# A nanobody against a MarR family regulator

The target is a MarR family transcriptional regulator from Bacillaceae.

Target sequence: MDRYFLSLTERLSLEEIEILNSLTSNEASNRFSARTKKEVQEESKLSEAKFRKILYRLEAMNFIEIVSGSKEHLMFVTEYGQNAIHTIYERRNA

Starting nanobody, numbered sequentially along its chain: EVQLVESGGGLVQAGGSLRLSCVASGISVETANLAWYRQPPGNERDWVATILGDMIMYADSVKGRFTVSRDNAKNTLYLQMNSLEPEDTATYYCWDLDRDIWGQGTLVTVSS

Predicted starting complex, target first:
Amino acid sequence: MDRYFLSLTERLSLEEIEILNSLTSNEASNRFSARTKKEVQEESKLSEAKFRKILYRLEAMNFIEIVSGSKEHLMFVTEYGQNAIHTIYERRNA
Amino acid sequence: EVQLVESGGGLVQAGGSLRLSCVASGISVETANLAWYRQPPGNERDWVATILGDMIMYADSVKGRFTVSRDNAKNTLYLQMNSLEPEDTATYYCWDLDRDIWGQGTLVTVSS
């Protein structure tokens, strides 16, 4: 686990952690199990503007991927993002 | 006040190369967490690359063709784009992800 990984996990907001945890818990971990942005936003109860900013941050950190579906964009958590959520829980429970 | 200003866009033929610049003021490119995004005509912004310290990450669609670098003396972030394809046509934006500051964008058009 590289030094930047731990630094990135420490900079996640509670809302970002909740989104990563939701994707991980729902096994949205590849393009075949990806969830729509609309579904994830509705679950998060975040405004469109705040949700979009969070998605950009998670994507730029490589914790999620956003892919084009036939009619809408889909998202899933990467292995890097799954490791981030597991690390966060291990540190909180240690 | 923090500003990011992109430049270097233009018209280029498929297979060609182009280098984009993002000049920062009010922050240091050496320490800032920055990303390149692009917006194809009529579409949402797509992630291109991120630089975090000395770690650089790329979208799969550009990996091996695009390279990010810094010039700390000029306080400038670069995006070197090689083997350009028509699908790379977009307005390219520089973004400070921690401060949520975007540049104005620079248009790249790749003709076949």
């Amino acid at each position: 686990m590289d030094r930047y990984f731990l630094s990135l996990t420490e900079r996640l907001s509670l809302e970002e952690i909740e989104i990563l945890n939701s994707l991980t818990s729902n096994e949205a971990s590849n393009r075949f199990s990806a969830r729509t942005k609309k579904e994830v936003q509705e679950e998060s109860k975040l405004s469109e503007a705040k949700f979009r900013k969070i998605l950009y941050r998670l994507e730029a950190m490589n914790f999620i991927e956003i892919v084009s579906g036939s009619k809408e964009h889909l998202m899933f958590v990467t292995e890097y993002g799954q490791n981030a959520i597991h690390t966060i829980y291990e540190r909180r429970n240690a | 006040e923090v500003q990011l200003v992109e430049s270097g866009g233009g018209l280029v033929q498929a297979g060609g190369s182009l280098r984009l610049s993002c000049v920062a003021s009010g922050i240091s490119v050496e320490t800032a967490n920055l990303a390149w995004y692009r917006q194809p005509p009529g579409n949402e912004r797509d992630w291109v690359a991120t630089i975090l310290g000395d770690m650089i990450m790329y979208a799969d669609s550009v990996k091996g063709r695009f390279t990010v670098s810094r010039d700390n003396a000029k306080n400038t972030l670069y995006l070197q784009m090689n083997s350009l394809e028509p699908e790379d046509t977009a307005t390219y934006y520089c973004w400070d992800l921690d401060r949520d500051i975007w540049g104005q964008g620079t248009l790249v058009t790749v003709s076949s």

All structures and effects on binding described here come from computational prediction, not from laboratory measurement.

## CDR3 and the target helix around R57

The first variant changes D to E at position 100, in CDR3, and the predicted effect is neutral. The aspartate forms a salt bridge with target K53, whereas the longer glutamate lies against target R57, so that bridge appears replaceable. The starting design remains the running best.

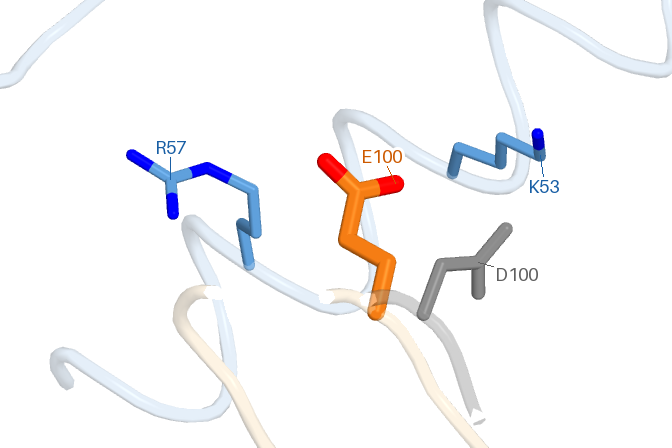
D to E at position 100, with the old side chain gray, the new one orange, and target K53 and R57 blue. The close-ups each come from a single predicted structure, whose polar contacts are dashed; a bond that most other predictions lack is treated as absent in the text.

With L to F at position 97, the nanobody is predicted to bind about as well as before. The backbone hydrogen bond to target R57 persists, and the ring touches target A60 as well as M61. Other binder residues lose contacts, perhaps offsetting this, and leucine stays.

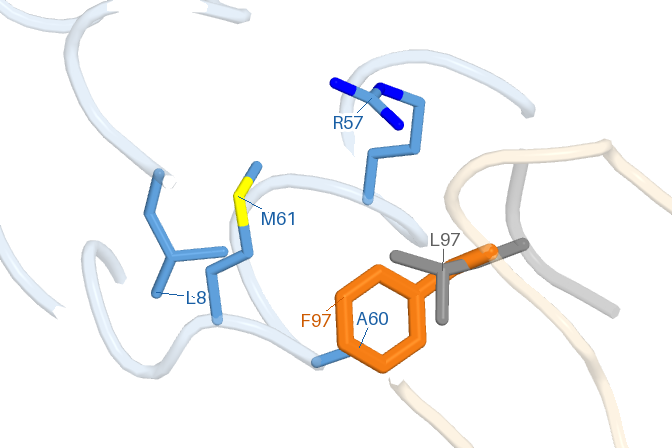
L to F at position 97, beside target L8, R57, A60 and M61.

## CDR2 and the target's N-terminal helix

Two CDR2 mutations, T to N at position 50 and M to N at position 57, bring a large predicted loss. In the running best, T50 hydrogen-bonds to the backbone of target A60, and M57 rests on target M61 and N62. The variant cannot be placed reliably on the target. Polar amides may suit this partly hydrophobic patch poorly, but neither mutation can be blamed alone.

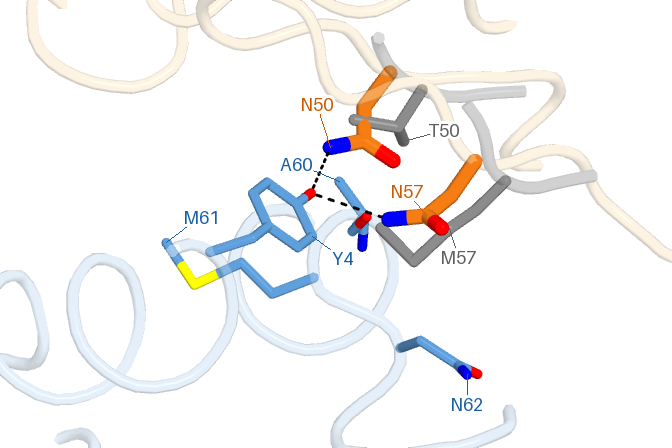
T to N at position 50 and M to N at position 57, with target Y4, A60, M61 and N62.

Changing L to Y at position 52 is favored by the calculation. Leucine reaches only target L8, while tyrosine spreads across target Y4, S7, L8 and R11 and hydrogen-bonds to S7 and R11. Broader coverage of this helix plausibly explains the gain, and the variant becomes the running best.

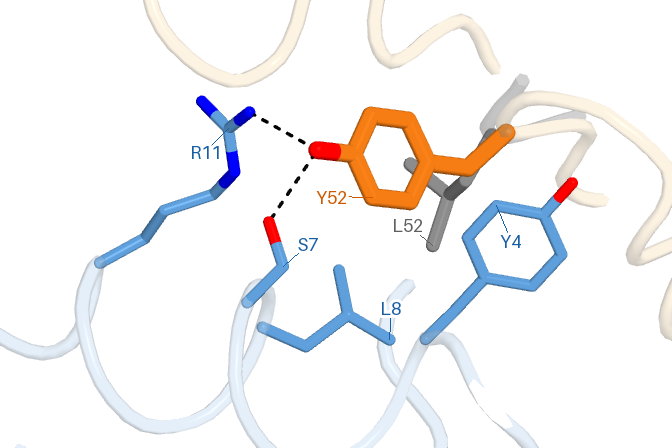
L to Y at position 52, facing target Y4, S7, L8 and R11.

For M to H at position 55, the predicted effect is negative. Methionine touches target Y4 and L8, but histidine keeps only Y4. In this setting, a flexible nonpolar chain seems better able to reach the leucine than a polar ring.

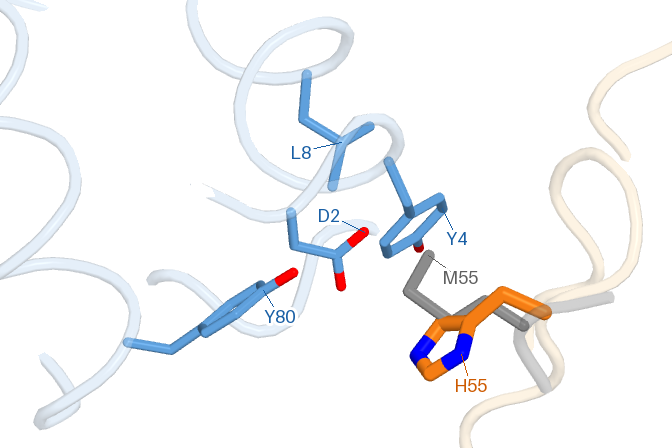
M to H at position 55, near target D2, Y4, L8 and Y80.

The mutation Y to F at position 52 leaves predicted binding about the same. The ring still covers the same target residues without the hydrogen bonds to S7 and R11, suggesting that aromatic surface matters more here than the hydroxyl. The running best keeps tyrosine.

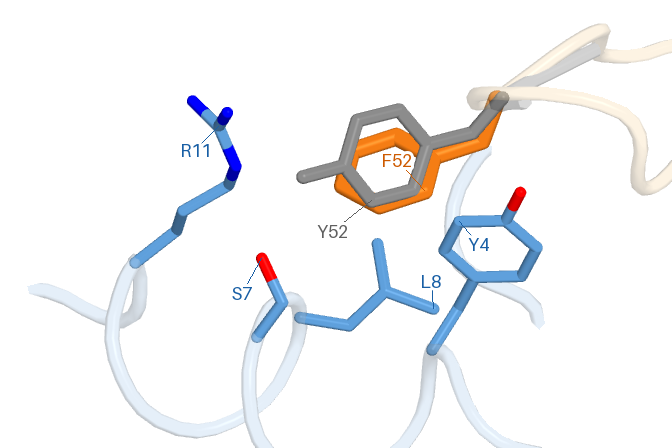
Y to F at position 52, with target Y4, S7, L8 and R11.

Combining A to S at position 35, in CDR1, with G to N at position 53 is strongly disfavored by the calculation. Residue 35 only grazes target A60 in either form. Asparagine loses glycine's marginal contact with target Y4, and neighboring binder D54 loses its packing and backbone hydrogen bond there. CDR2 may be distorted, although the two mutations are not separated.

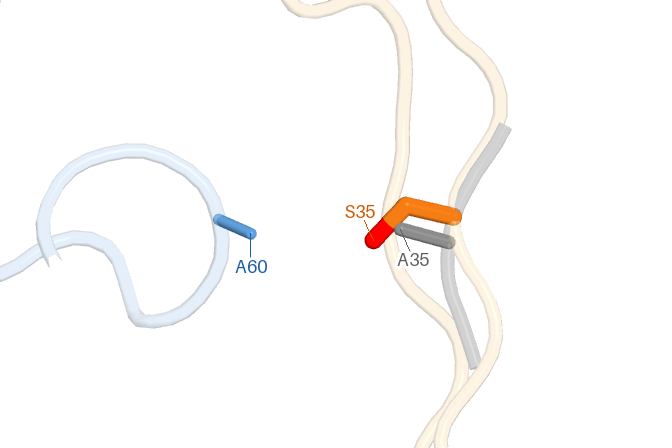
A to S at position 35, next to target A60.

A variant with G to Y at position 53 and D to E at position 54 shows no clear predicted change and is set aside. The new tyrosine leans on target Y4, and glutamate preserves the salt bridge to target R3. Glycine is thus apparently not essential at 53.

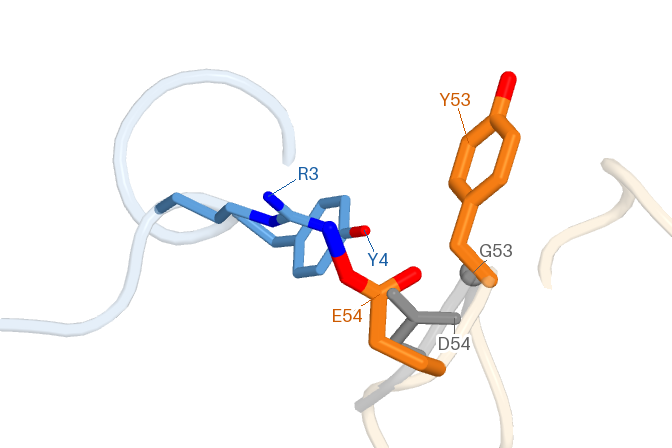
D to E at position 54 and G to Y at position 53, with target R3 and Y4.

## The surface between target L8 and M61

Together, N to F at position 33 and L to W at position 97 give a predicted gain. In CDR1, asparagine hardly engages the target, whereas phenylalanine meets its L8, A60 and M61. Tryptophan trades leucine's contact with target A60 for R11, R57 and M61, and adds a hydrogen bond to the R57 backbone. Each ring spans both target helices, so either may contribute. Both enter the running best.

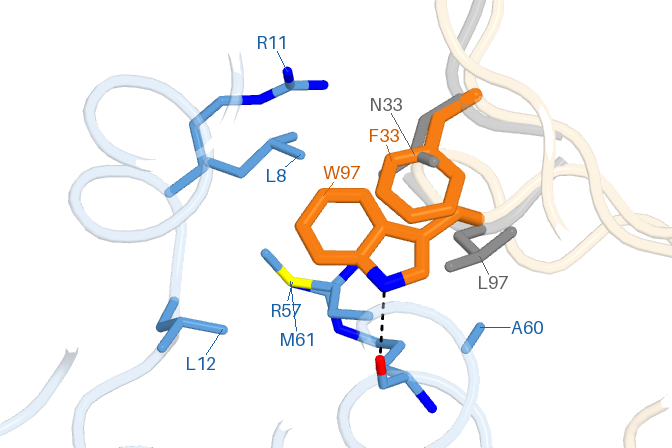
L to W at position 97 and N to F at position 33, among target L8, R11, L12, R57, A60 and M61.

The next variant carries A to V at position 35, D to R at position 54, M to W at position 57 and W to M at position 97, with a neutral predicted effect. Valine settles on target A60, and binder W57 additionally reaches target L8 and Y80. However, residue 54 loses its salt bridge to target R3, and residue 97 its hydrogen bonds to target R57. These changes may cancel, and none is kept.

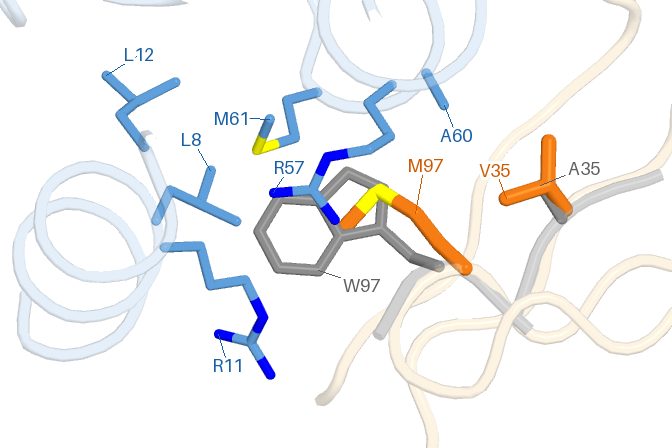
W to M at position 97 and A to V at position 35, with target L8, R11, L12, R57, A60 and M61.

With M to H at position 55 and M to V at position 57, the nanobody is predicted to bind far worse. Residue 55 lets go of target L8 and residue 57 of target M61, while binder D54 loses contacts with target R3 and Y4. The long methionines may help seat this loop.

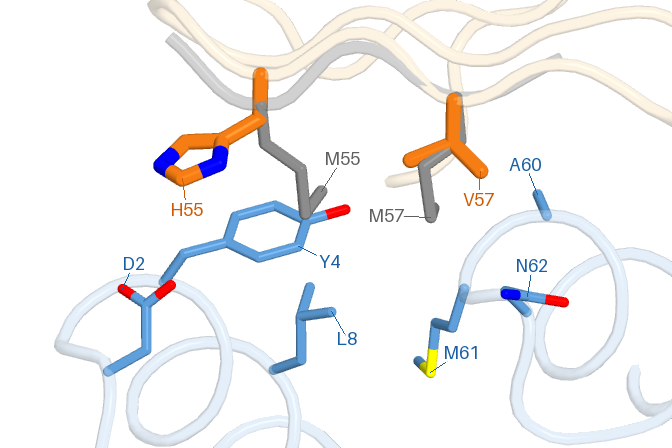
M to H at position 55 and M to V at position 57, with target D2, Y4, L8, A60, M61 and N62.

## The charged contacts of CDR3 and CDR2

Pairing D to N at position 98 with D to P at position 100 produces a predicted loss. The salt bridges to target R11 and K53 both disappear. Asparagine instead hydrogen-bonds to target R57, and proline finds no stable partner. Removing two negative charges beside this basic surface is a likely cause, though proline may also constrain the loop.

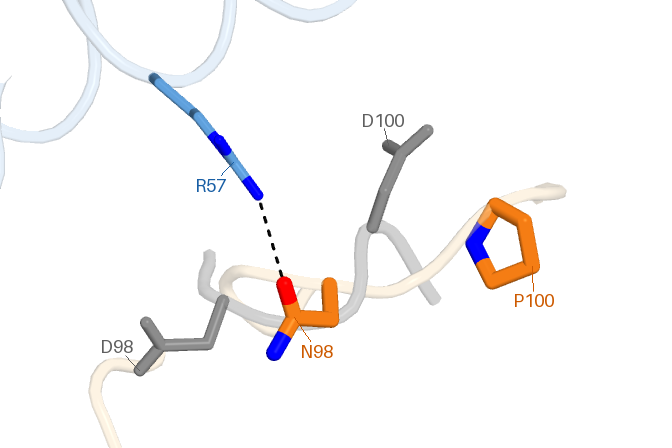
D to N at position 98 and D to P at position 100 near target R57, with the old binder superimposed on the new pose.

Repeated alone on the current running best, M to H at position 55 is again disfavored by the calculation. Contact with target L8 is lost, and binder D54 gives up its bridge to target R3 and its packing and backbone hydrogen bond with Y4. The loss is smaller than when valine accompanies it, implying that V57 carries its own cost.

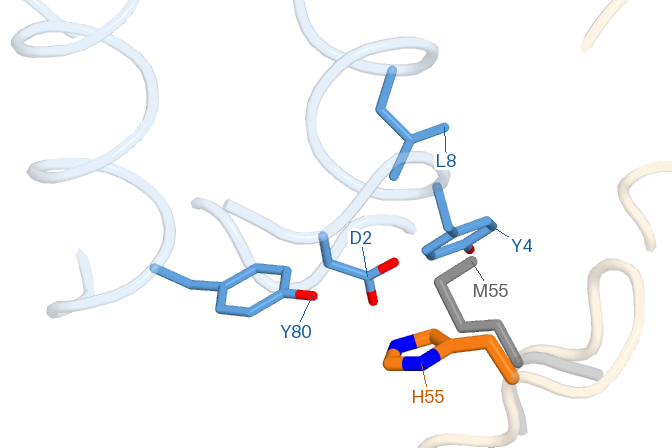
M to H at position 55, beside target D2, Y4, L8 and Y80.

For T to S at position 50, G to P at position 53, D to Q at position 98 and D to Y at position 100, the joint predicted effect is strongly negative. Serine retains the hydrogen bond to target A60, proline touches target Y4, and tyrosine lies against target K53. Yet both CDR3 salt bridges vanish, and binder F33 leaves target A60 and M61. Lost charge and shifted packing could both matter.

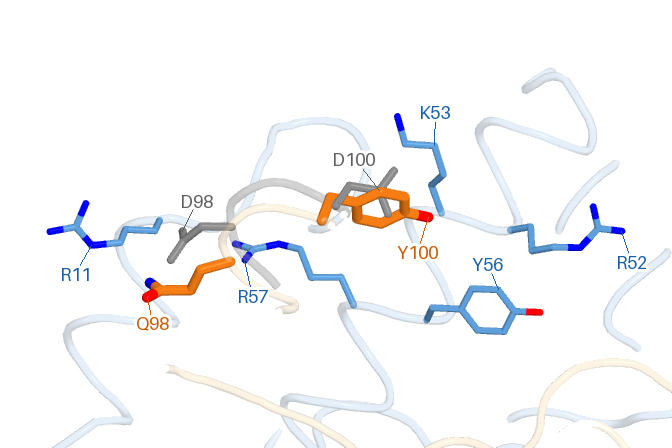
D to Y at position 100 and D to Q at position 98, with target R11, R52, K53, Y56 and R57.

## CDR1 and CDR2 around target R11 and A60

A variant combining E to D at position 30, F to Y at position 33, Y to L at position 52 and M to H at position 55 is predicted to bind better. Residue 30 has no lasting target contact in either form. Binder Y33 gives up target A60 but packs against and hydrogen-bonds to R11, previously a partner of binder Y52. Residues 52 and 55 both exchange target L8 for M1 while staying on Y4, and L52 also reaches target M61.

All four mutations pass into the running best. Since leucine at 52 and histidine at 55 are disfavored in earlier comparisons, their value probably depends on their neighbors, but no single mutation can be credited.

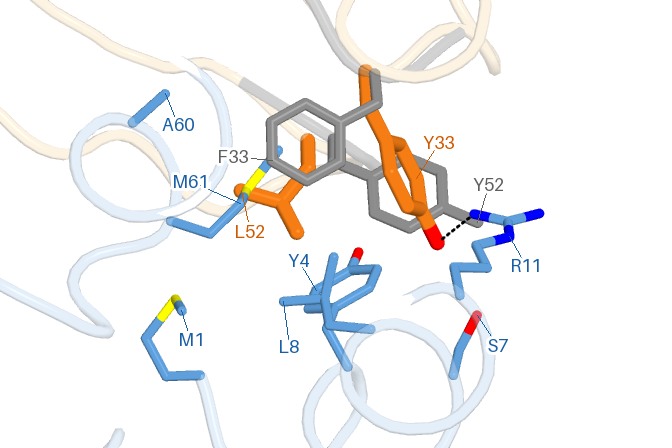
F to Y at position 33 and Y to L at position 52, among target M1, Y4, S7, L8, R11, A60 and M61.

Introducing Y to D at position 33 and T to R at position 50 causes a large predicted loss. Aspartate forms a salt bridge with target R11 but abandons the ring's packing on L8, R11 and M61. Arginine gains a hydrogen bond to target Y4 and loses contact with M61. New polar bonds apparently cannot repay the lost nonpolar contact.

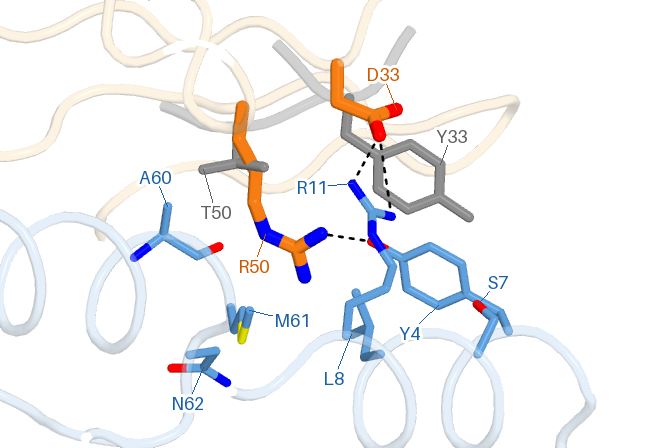
T to R at position 50 and Y to D at position 33, with target Y4, S7, L8, R11, A60, M61 and N62.

The single mutation A to L at position 35 is strongly disfavored by the calculation. Alanine merely brushes target A60, while leucine presses on A60 and M61. Binder Y33 loses target M61 and binder T50 loses its packing on A60, suggesting that leucine crowds its neighbors.

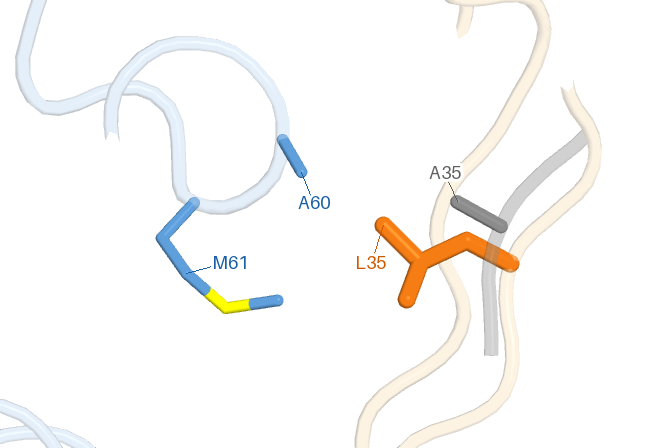
A to L at position 35, against target A60 and M61.

## What the target asks of a binder

The best design overall is predicted to bind far better than the start, with a confidently modelled interface. It carries E to D at position 30, N to Y at position 33, M to H at position 55 and L to W at position 97.

Final sequence: EVQLVESGGGLVQAGGSLRLSCVASGISVDTAYLAWYRQPPGNERDWVATILGDHIMYADSVKGRFTVSRDNAKNTLYLQMNSLEPEDTATYYCWDWDRDIWGQGTLVTVSS

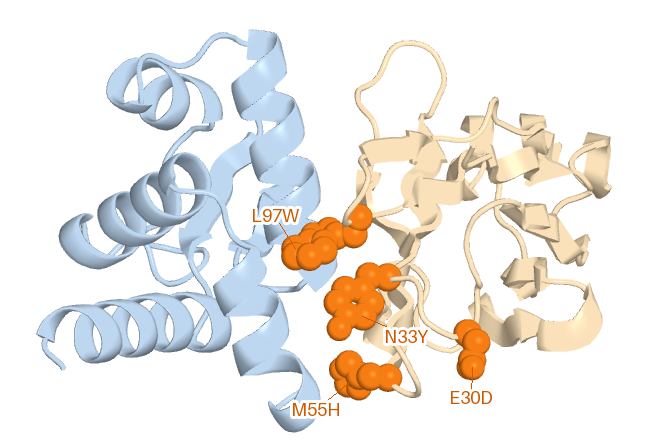
The final complex, with the target pale blue, the binder pale orange and side chains that differ from the start as orange spheres.

The predictions favor aromatic side chains at binder positions 33 and 97, covering target L8, R11 and M61. They also favor acidic residues at 54, 98 and 100, facing target R3, R11 and K53, although individual bridges can be traded. Binder T50 holds the backbone of target A60, and a large nonpolar residue at 57 reaches target M61. Binder Y37, R45, W95 and W102 surround target Y56, though no variant tests them.

Positions 52 and 55 appear best chosen together with 33: an aromatic ring and methionine are favored in the earlier settings, while leucine and histidine work alongside Y33. The predictions argue against leucine at 35, short side chains at 57, the charged pair D33 and R50, and removing both acids at 98 and 100, with most of that evidence coming from combined mutations.